Interviewer: The target is a protein-tyrosine-phosphatase from Alphaproteobacteria: MPDDILVVCIANTCRSPMMDLLLQKALPQKNITSAGINANIDQPMNEYSAKLTAKLGIDCTGHKARQLTLQICQANQLIMVMEKCHIKDILSIDPTAKDKLVLVGKWQGDIEIMDPYGQNFEIYEKTFQLIKKAAFNWIKKLAIKS

The starting antibody Fv, numbered sequentially along each chain, is: VH: QVQLQESGAEVMKPGASVKISCKATGYTITKHPVEWMKQRPGGGLEYIGEIFLFFDEEYYNEKFKGKATFTADTSSNTAYMQLSSLTSEDSAVYYCARHSGPPDYWGQGTTLTVSS VL: DIELTQSPATLSVTPGDSVSLSCRASQSVENYFHWYQQKSHEPPRLLIKYASTRMSGIPSRFSGSGSGTDFTLSINSVETEDFGMYFCGQSYDETSTFGGGTKLEIK

Predicted complex (target, then binder):
Amino acid sequence: MPDDILVVCIANTCRSPMMDLLLQKALPQKNITSAGINANIDQPMNEYSAKLTAKLGIDCTGHKARQLTLQICQANQLIMVMEKCHIKDILSIDPTAKDKLVLVGKWQGDIEIMDPYGQNFEIYEKTFQLIKKAAFNWIKKLAIKS
Amino acid sequence: QVQLQESGAEVMKPGASVKISCKATGYTITKHPVEWMKQRPGGGLEYIGEIFLFFDEEYYNEKFKGKATFTADTSSNTAYMQLSSLTSEDSAVYYCARHSGPPDYWGQGTTLTVSS
Amino acid sequence: DIELTQSPATLSVTPGDSVSLSCRASQSVENYFHWYQQKSHEPPRLLIKYASTRMSGIPSRFSGSGSGTDFTLSINSVETEDFGMYFCGQSYDETSTFGGGTKLEIK
Repeated sequence: MPDDILVVCIANTCRSPMMDLLLQKALPQKNITSAGINANIDQPMNEYSAKLTAKLGIDCTGHKARQLTLQICQANQLIMVMEKCHIKDILSIDPTAKDKLVLVGKWQGDIEIMDPYGQNFEIYEKTFQLIKKAAFNWIKKLAIKS
Repeated sequence: QVQLQESGAEVMKPGASVKISCKATGYTITKHPVEWMKQRPGGGLEYIGEIFLFFDEEYYNEKFKGKATFTADTSSNTAYMQLSSLTSEDSAVYYCARHSGPPDYWGQGTTLTVSS
Repeated sequence: DIELTQSPATLSVTPGDSVSLSCRASQSVENYFHWYQQKSHEPPRLLIKYASTRMSGIPSRFSGSGSGTDFTLSINSVETEDFGMYFCGQSYDETSTFGGGTKLEIK
């Protein structure tokens, strides 16, 4: 089972930090990080995303958005993406990554988790519920250590 | 180390409800999903579903929706399963288990007998 | 639901024999596949996780192989404590399922 896991979205502020932090909390023995295909570099987690994630007792204040690079792709054994179109974008950065790319929504029937950016809080809340369910399903697949 | 202790055997009438407890020691139940399984005489195992308190998430096998309900008490480190509207088909041994990829630690089982 | 079919239903063997137990899934479960042992009046015991990873404390005479749809549990030189029921299980789908079991019994 993979120990180095990367979660990717576009900006690394709205979606991938939510999934990243949920997985880190549940799987502290693994190295779980996130990055953006076109990151808002050094920006904190989106305010709505942070509010929702913090309700689970998770400290979101340390997140800083970072740009996805070849080196980051190569450091990770599993790369989780939000949308199918992100696969092509990542392969343009690391052409060798195709066998480690999966949808965050794989276990919910390969659903895509759409970008909530620019939308109201209710849309972020729906997005968070999809991501929380995805995290739950992934945690069930990945070995948890006490 | 890790142990799951279930409540004792139950004999119930059809139409009643029963609540089976699963007390964990050696770990905190919020850190792992708690799975529930049914084993009928003759050995067949069925997955009922699970609860993951960390995310307030539950999953039920469609076959058991409306039959089983999961709850927990984090202060006592105990998970519960309630079975409602009991029939003779509910007579079985019921297990709780800790999820760690597969279920790795299992309770000792609770025998439920439903008879008139 | 993903159906798991175990064969044979019963294996009668003498201590020291080597055996293989088969489990076939109705669709691919990748490596999200596990083997359990259950002795009379006991809960199942996880032997092998993720097709081939032996759990801590499980003797090396137990090994698992396969991926996708076809899986095998091998026991080299069966010992008297090995007699009992063996189940396969999958965790690929949201609804986990189990095989019907193989009884390993003394000949």

Designer: Every structure and binding outcome here is a computer prediction, not a measurement.

Interviewer: With H: and L: marking the antibody's chains and target residues unprefixed, what does H:S100->L in CDR-H3 do?

Designer: It is predicted to be neutral. Serine hydrogen-bonds to the backbone of I144, whereas leucine rests against that residue. H:H32 loses I144, and L:Y50 its bond to A143. The new nonpolar contact may just offset these losses, and the working design keeps serine.

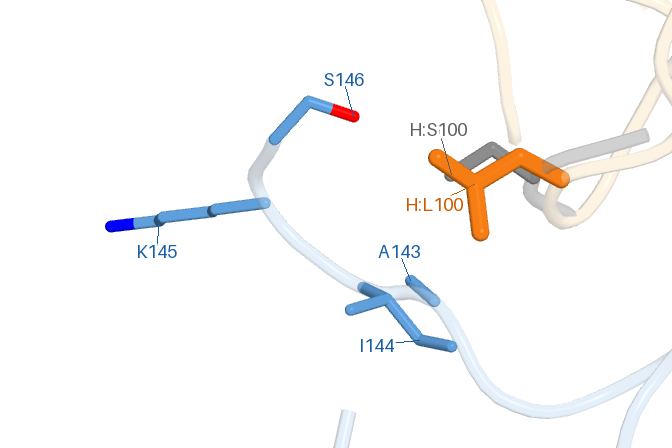
H:S100->L near target A143 to S146, with the old side chain gray, the new orange and the target blue. These views use one predicted model apiece and draw its polar contacts as dashes; the description keeps to bonds found in a majority of the models.

Interviewer: What about H:G101->K, L:Y32->F and L:Y92->F together?

Designer: That mutant comes out behind in the prediction. Originally, H:G101 skims K140 through I144, L:Y32 lies against M1, W107 and K141, and L:Y92 touches W107 and makes a backbone hydrogen bond to K141. The mutant has no reliable pose, and I can't single out a swap.

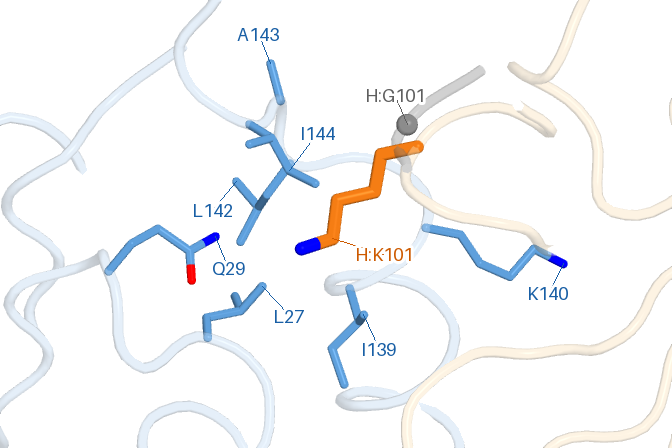
H:G101->K near target I139, K140 and L142 to I144.

Interviewer: And H:F52->D in CDR-H2?

Designer: It is predicted to bind far more weakly. Phenylalanine sits against F136 and I139, while aspartate yields no dependable placement. A charge probably suits this greasy helix surface poorly.

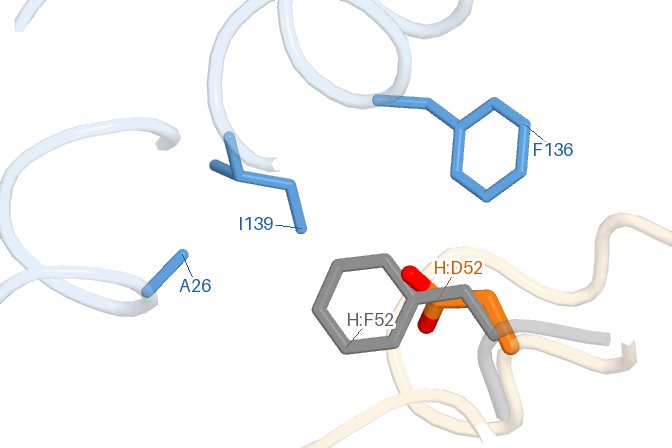
H:F52->D beside target A26, F136 and I139.

Interviewer: How does H:E58->L, in the same loop, fare?

Designer: The prediction is essentially unchanged. Glutamate only grazes K133 and F136, and leucine makes no lasting contact, so the position seems peripheral. L:Y50 loses its bond to A143 without apparent cost. Glutamate stays.

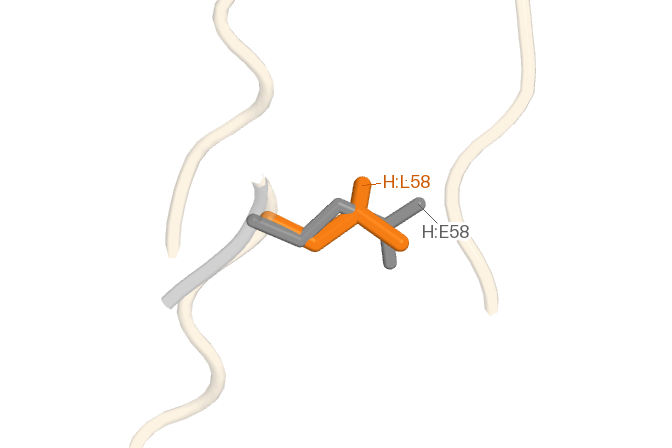
H:E58->L, with no target residue close enough to draw.

Interviewer: What happens with L:Y32->R in CDR-L1?

Designer: That is predicted to be strongly deleterious. Tyrosine's ring lies against M1, W107 and K141, and with arginine no convincing complex emerges. Losing the ring and adding positive charge near K141 could both contribute.

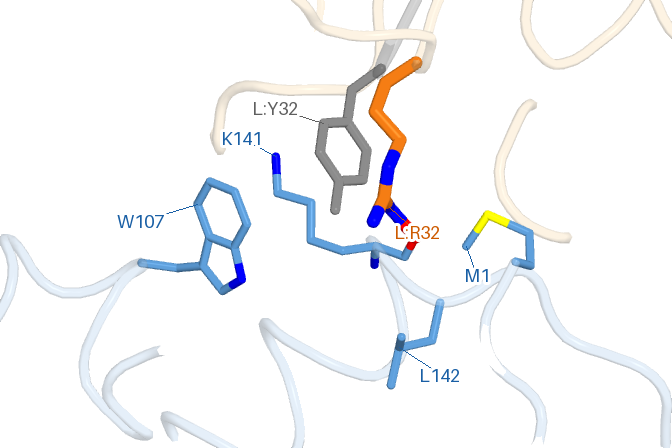
L:Y32->R near target M1, W107, K141 and L142.

Interviewer: Suppose H:F55->Y, L:E30->N and L:Y32->E come together.

Designer: The mutant falls far behind in the prediction, with no trustworthy pose. H:F55 normally nestles among L22, L56, K132, A135, F136 and I139, and L:E30 forms a salt bridge with K106. The swaps add a hydroxyl at a largely nonpolar site, remove that bridge's acid and take away the ring beside W107. Any of these could be responsible.

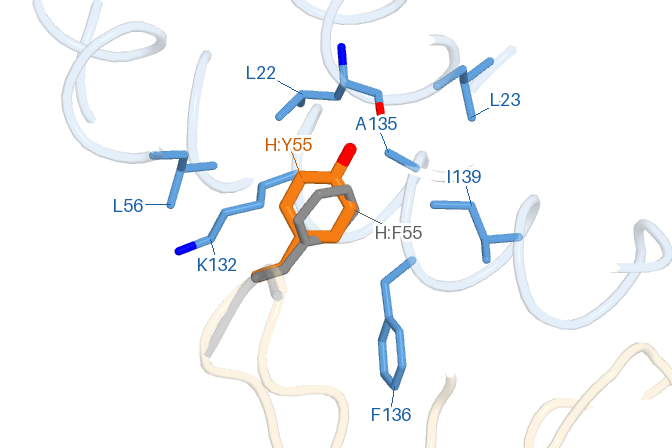
H:F55->Y laid onto the earlier pose, among target L22, L56, K132, A135, F136 and I139.

Interviewer: And L:E30->Y alone?

Designer: Predicted binding is much weaker, and the pose is uncertain. Tyrosine cannot replace glutamate's charge pairing with K106, which suggests that the salt bridge matters.

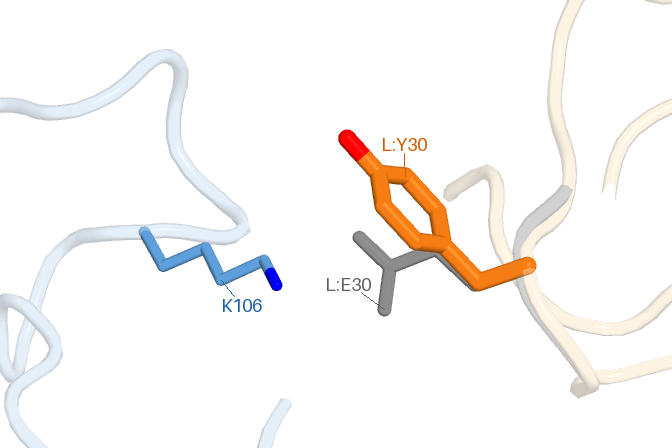
L:E30->Y laid onto the earlier pose, near target K106.

Interviewer: What does H:Y27->L do in CDR-H1?

Designer: It comes out level in the prediction. Neither residue holds a steady target contact, although H:F54 slips off A26. The swap isn't kept.

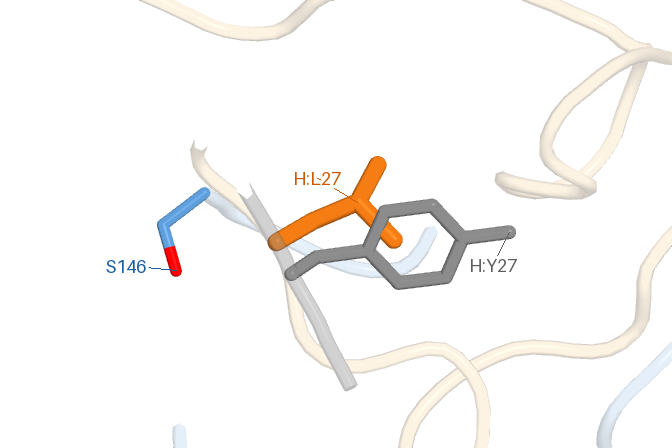
H:Y27->L near target S146.

Interviewer: How about H:D56->E in CDR-H2?

Designer: This one is predicted to be beneficial and enters the working design. Aspartate has no stable contact, while the longer glutamate just reaches K132. H:E57 gains contact with K133, and H:F54 loses A26. Bringing an acid nearer those lysines may help, though the direct contact is faint.

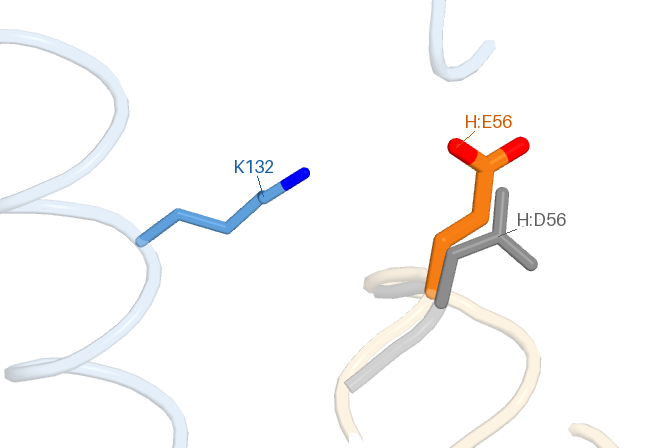
H:D56->E near target K132.

Interviewer: On that background, what about H:F52->W?

Designer: It comes out far behind in the prediction. Phenylalanine here touches A26, F136 and I139. Tryptophan keeps F136 and I139 but exchanges A26 for K140, while H:E50 loses F136 and H:E57 loses K133. I infer that the bigger ring crowds its neighbors.

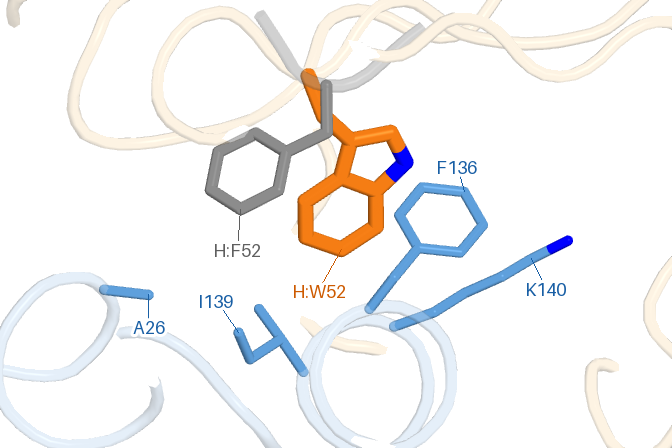
H:F52->W among target A26, F136, I139 and K140.

Interviewer: And H:F54->Y nearby?

Designer: Neutral, in the prediction. Either ring leans on K25, and the hydroxyl finds no new partner, so phenylalanine remains.

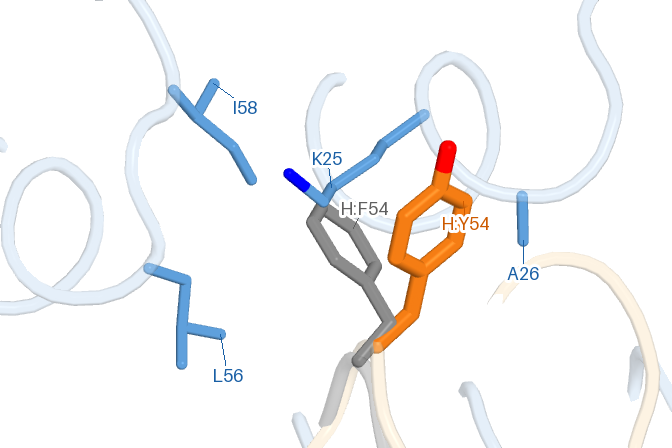
H:F54->Y near target K25, A26, L56 and I58.

Interviewer: What comes of combining H:R98->E, H:G101->S and L:Y32->I?

Designer: The combination is predicted to be severely deleterious. Beforehand, H:R98 brushes S146, H:G101 skims K140 and L142 to I144, and L:Y32 rests on W107 and K141. Afterward, no pose is reliable. Losing that tyrosine is a plausible cause, but the charge reversal and the replaced glycine could matter too.

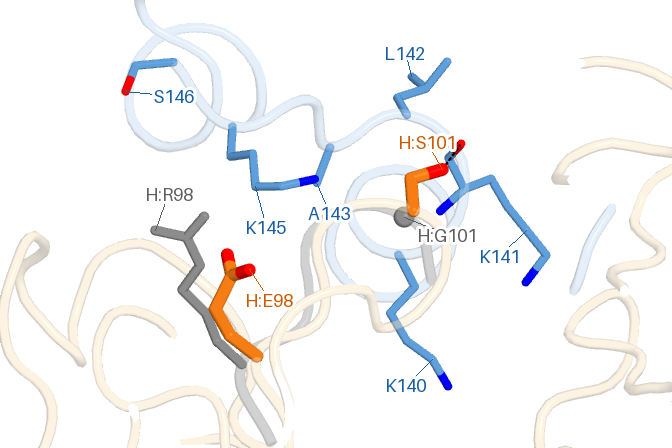
H:G101->S and H:R98->E near target K140 to A143, K145 and S146.

Interviewer: What about H:H32->Y in CDR-H1?

Designer: Predicted binding stays about the same. Both rings lie against I144, while H:E57 loses K133 and H:Y59 loses F136. The working design is unchanged.

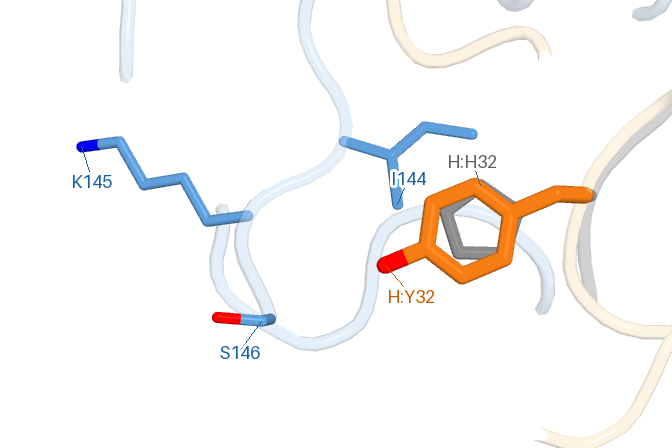
H:H32->Y near target I144, K145 and S146.

Interviewer: And H:H32->Y together with H:F52->L and H:S100->N?

Designer: That mutant is predicted to bind more tightly and becomes the working design. H:Y32 still meets I144. H:L52 gives up A26 but keeps F136 and I139, fitting the idea that this spot suits a moderately sized hydrophobe. Where serine bonded only to I144, the amide of H:N100 hydrogen-bonds to the backbones of I144 and K145 and also rests on I144. H:E57 gains a salt bridge with K132. The tyrosine swap is neutral alone, so the others may matter more, but neither is isolated.

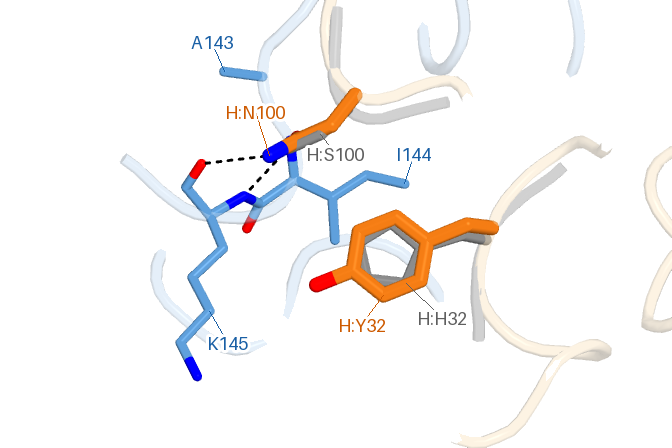
H:S100->N and H:H32->Y near target A143, I144 and K145.

Interviewer: Where does H:F54->L leave things?

Designer: Ahead in the prediction, so it is carried forward. Phenylalanine touches K25, whereas leucine touches both K25 and A26, and H:E56 now reaches target L56. The smaller, branched side chain may fit this helix better than either ring.

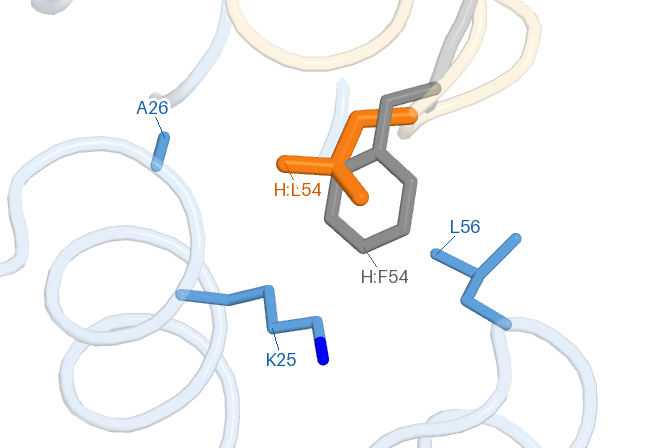
H:F54->L near target K25, A26 and L56.

Interviewer: What does L:M55->E do in CDR-L2?

Designer: It is predicted to be beneficial and joins the working design. Neither residue steadily touches the target. H:N100's bond to the K145 backbone, which seems to come and go, is regained, and L:Y50 stops packing against A143. The contacts don't really explain the gain, though a longer-range attraction to this lysine-rich surface is possible.

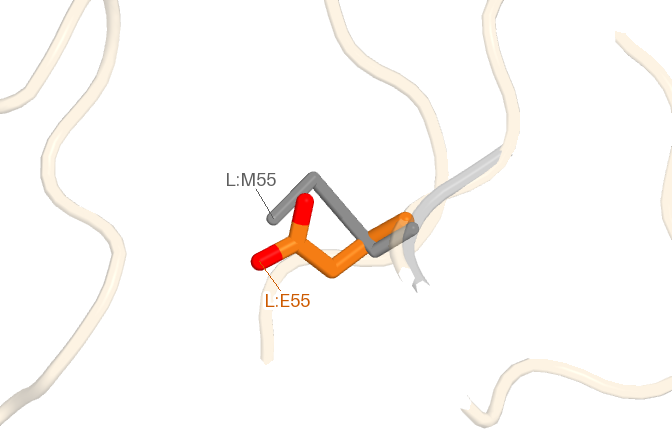
L:M55->E, with no target residue near enough to show.

Interviewer: And H:Y59->L with H:G101->T and L:Y32->K?

Designer: This mutant is predicted to bind more weakly. H:L59 keeps tyrosine's contact with F136 and adds K133. Unlike the barely engaged glycine, H:T101 presses against K140 through A143 and hydrogen-bonds to the backbones of I139 and L142. L:K32 still meets W107 and K141. Elsewhere, H:P33 gains F136 and H:E57 bonds to Q129, but H:F55 loses K132 and I139, and H:H99 loses its bond to the K140 backbone. The new contacts may come at the expense of better ones, though no swap can be blamed individually.

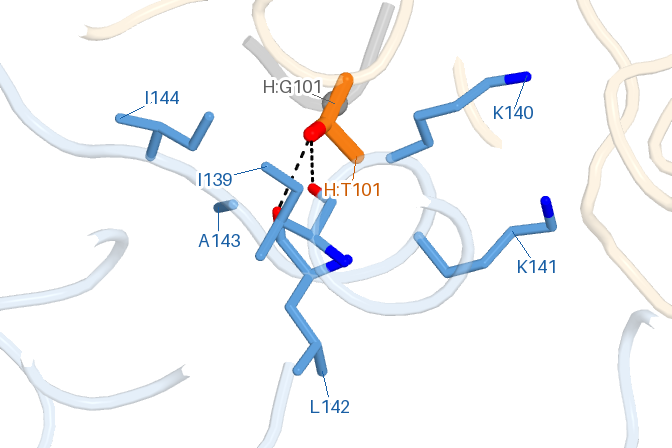
H:G101->T beside target I139 to I144.

Interviewer: Which design is best overall?

Designer: The one carrying H:H32->Y, H:F52->L, H:F54->L, H:D56->E, H:S100->N and L:M55->E. It is predicted to bind far more tightly than the start, with a confidently modelled interface: VH: QVQLQESGAEVMKPGASVKISCKATGYTITKYPVEWMKQRPGGGLEYIGEILLLFEEEYYNEKFKGKATFTADTSSNTAYMQLSSLTSEDSAVYYCARHNGPPDYWGQGTTLTVSS VL: DIELTQSPATLSVTPGDSVSLSCRASQSVENYFHWYQQKSHEPPRLLIKYASTRESGIPSRFSGSGSGTDFTLSINSVETEDFGMYFCGQSYDETSTFGGGTKLEIK

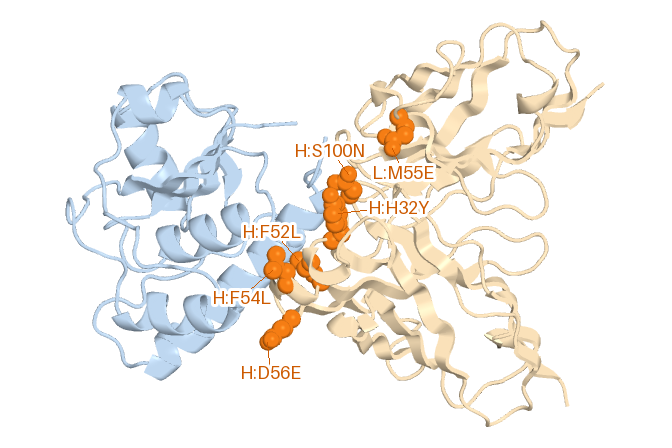
The whole final complex, with the target pale blue, the binder pale orange and side chains that differ from the start as orange spheres.

Interviewer: So what does this target want from a binder?

Designer: The predictions favor hydrophobic CDR-H2 side chains against its helices: leucine at H:52 on F136 and I139, leucine at H:54 on K25 and A26, and phenylalanine at H:55 between L22 and F136. They favor acids facing the lysines, with L:E30 at K106, H:E50 at K140, H:E57 at K132 and L:E94 at K133, plus glutamate at H:56 and L:55.

Along the backbone from K140 to K145, the modelled hydrogen bonds come from H:H99, H:N100, L:Y50, L:S91 and L:Y92, while L:Y32 lays its ring against W107 and K141.

The predictions disfavor aspartate or tryptophan at H:52, tyrosine at L:30 and arginine at L:32. Every mutant replacing L:Y32 or H:G101 falls behind, so both are safest kept, although that glycine is only ever changed alongside the tyrosine.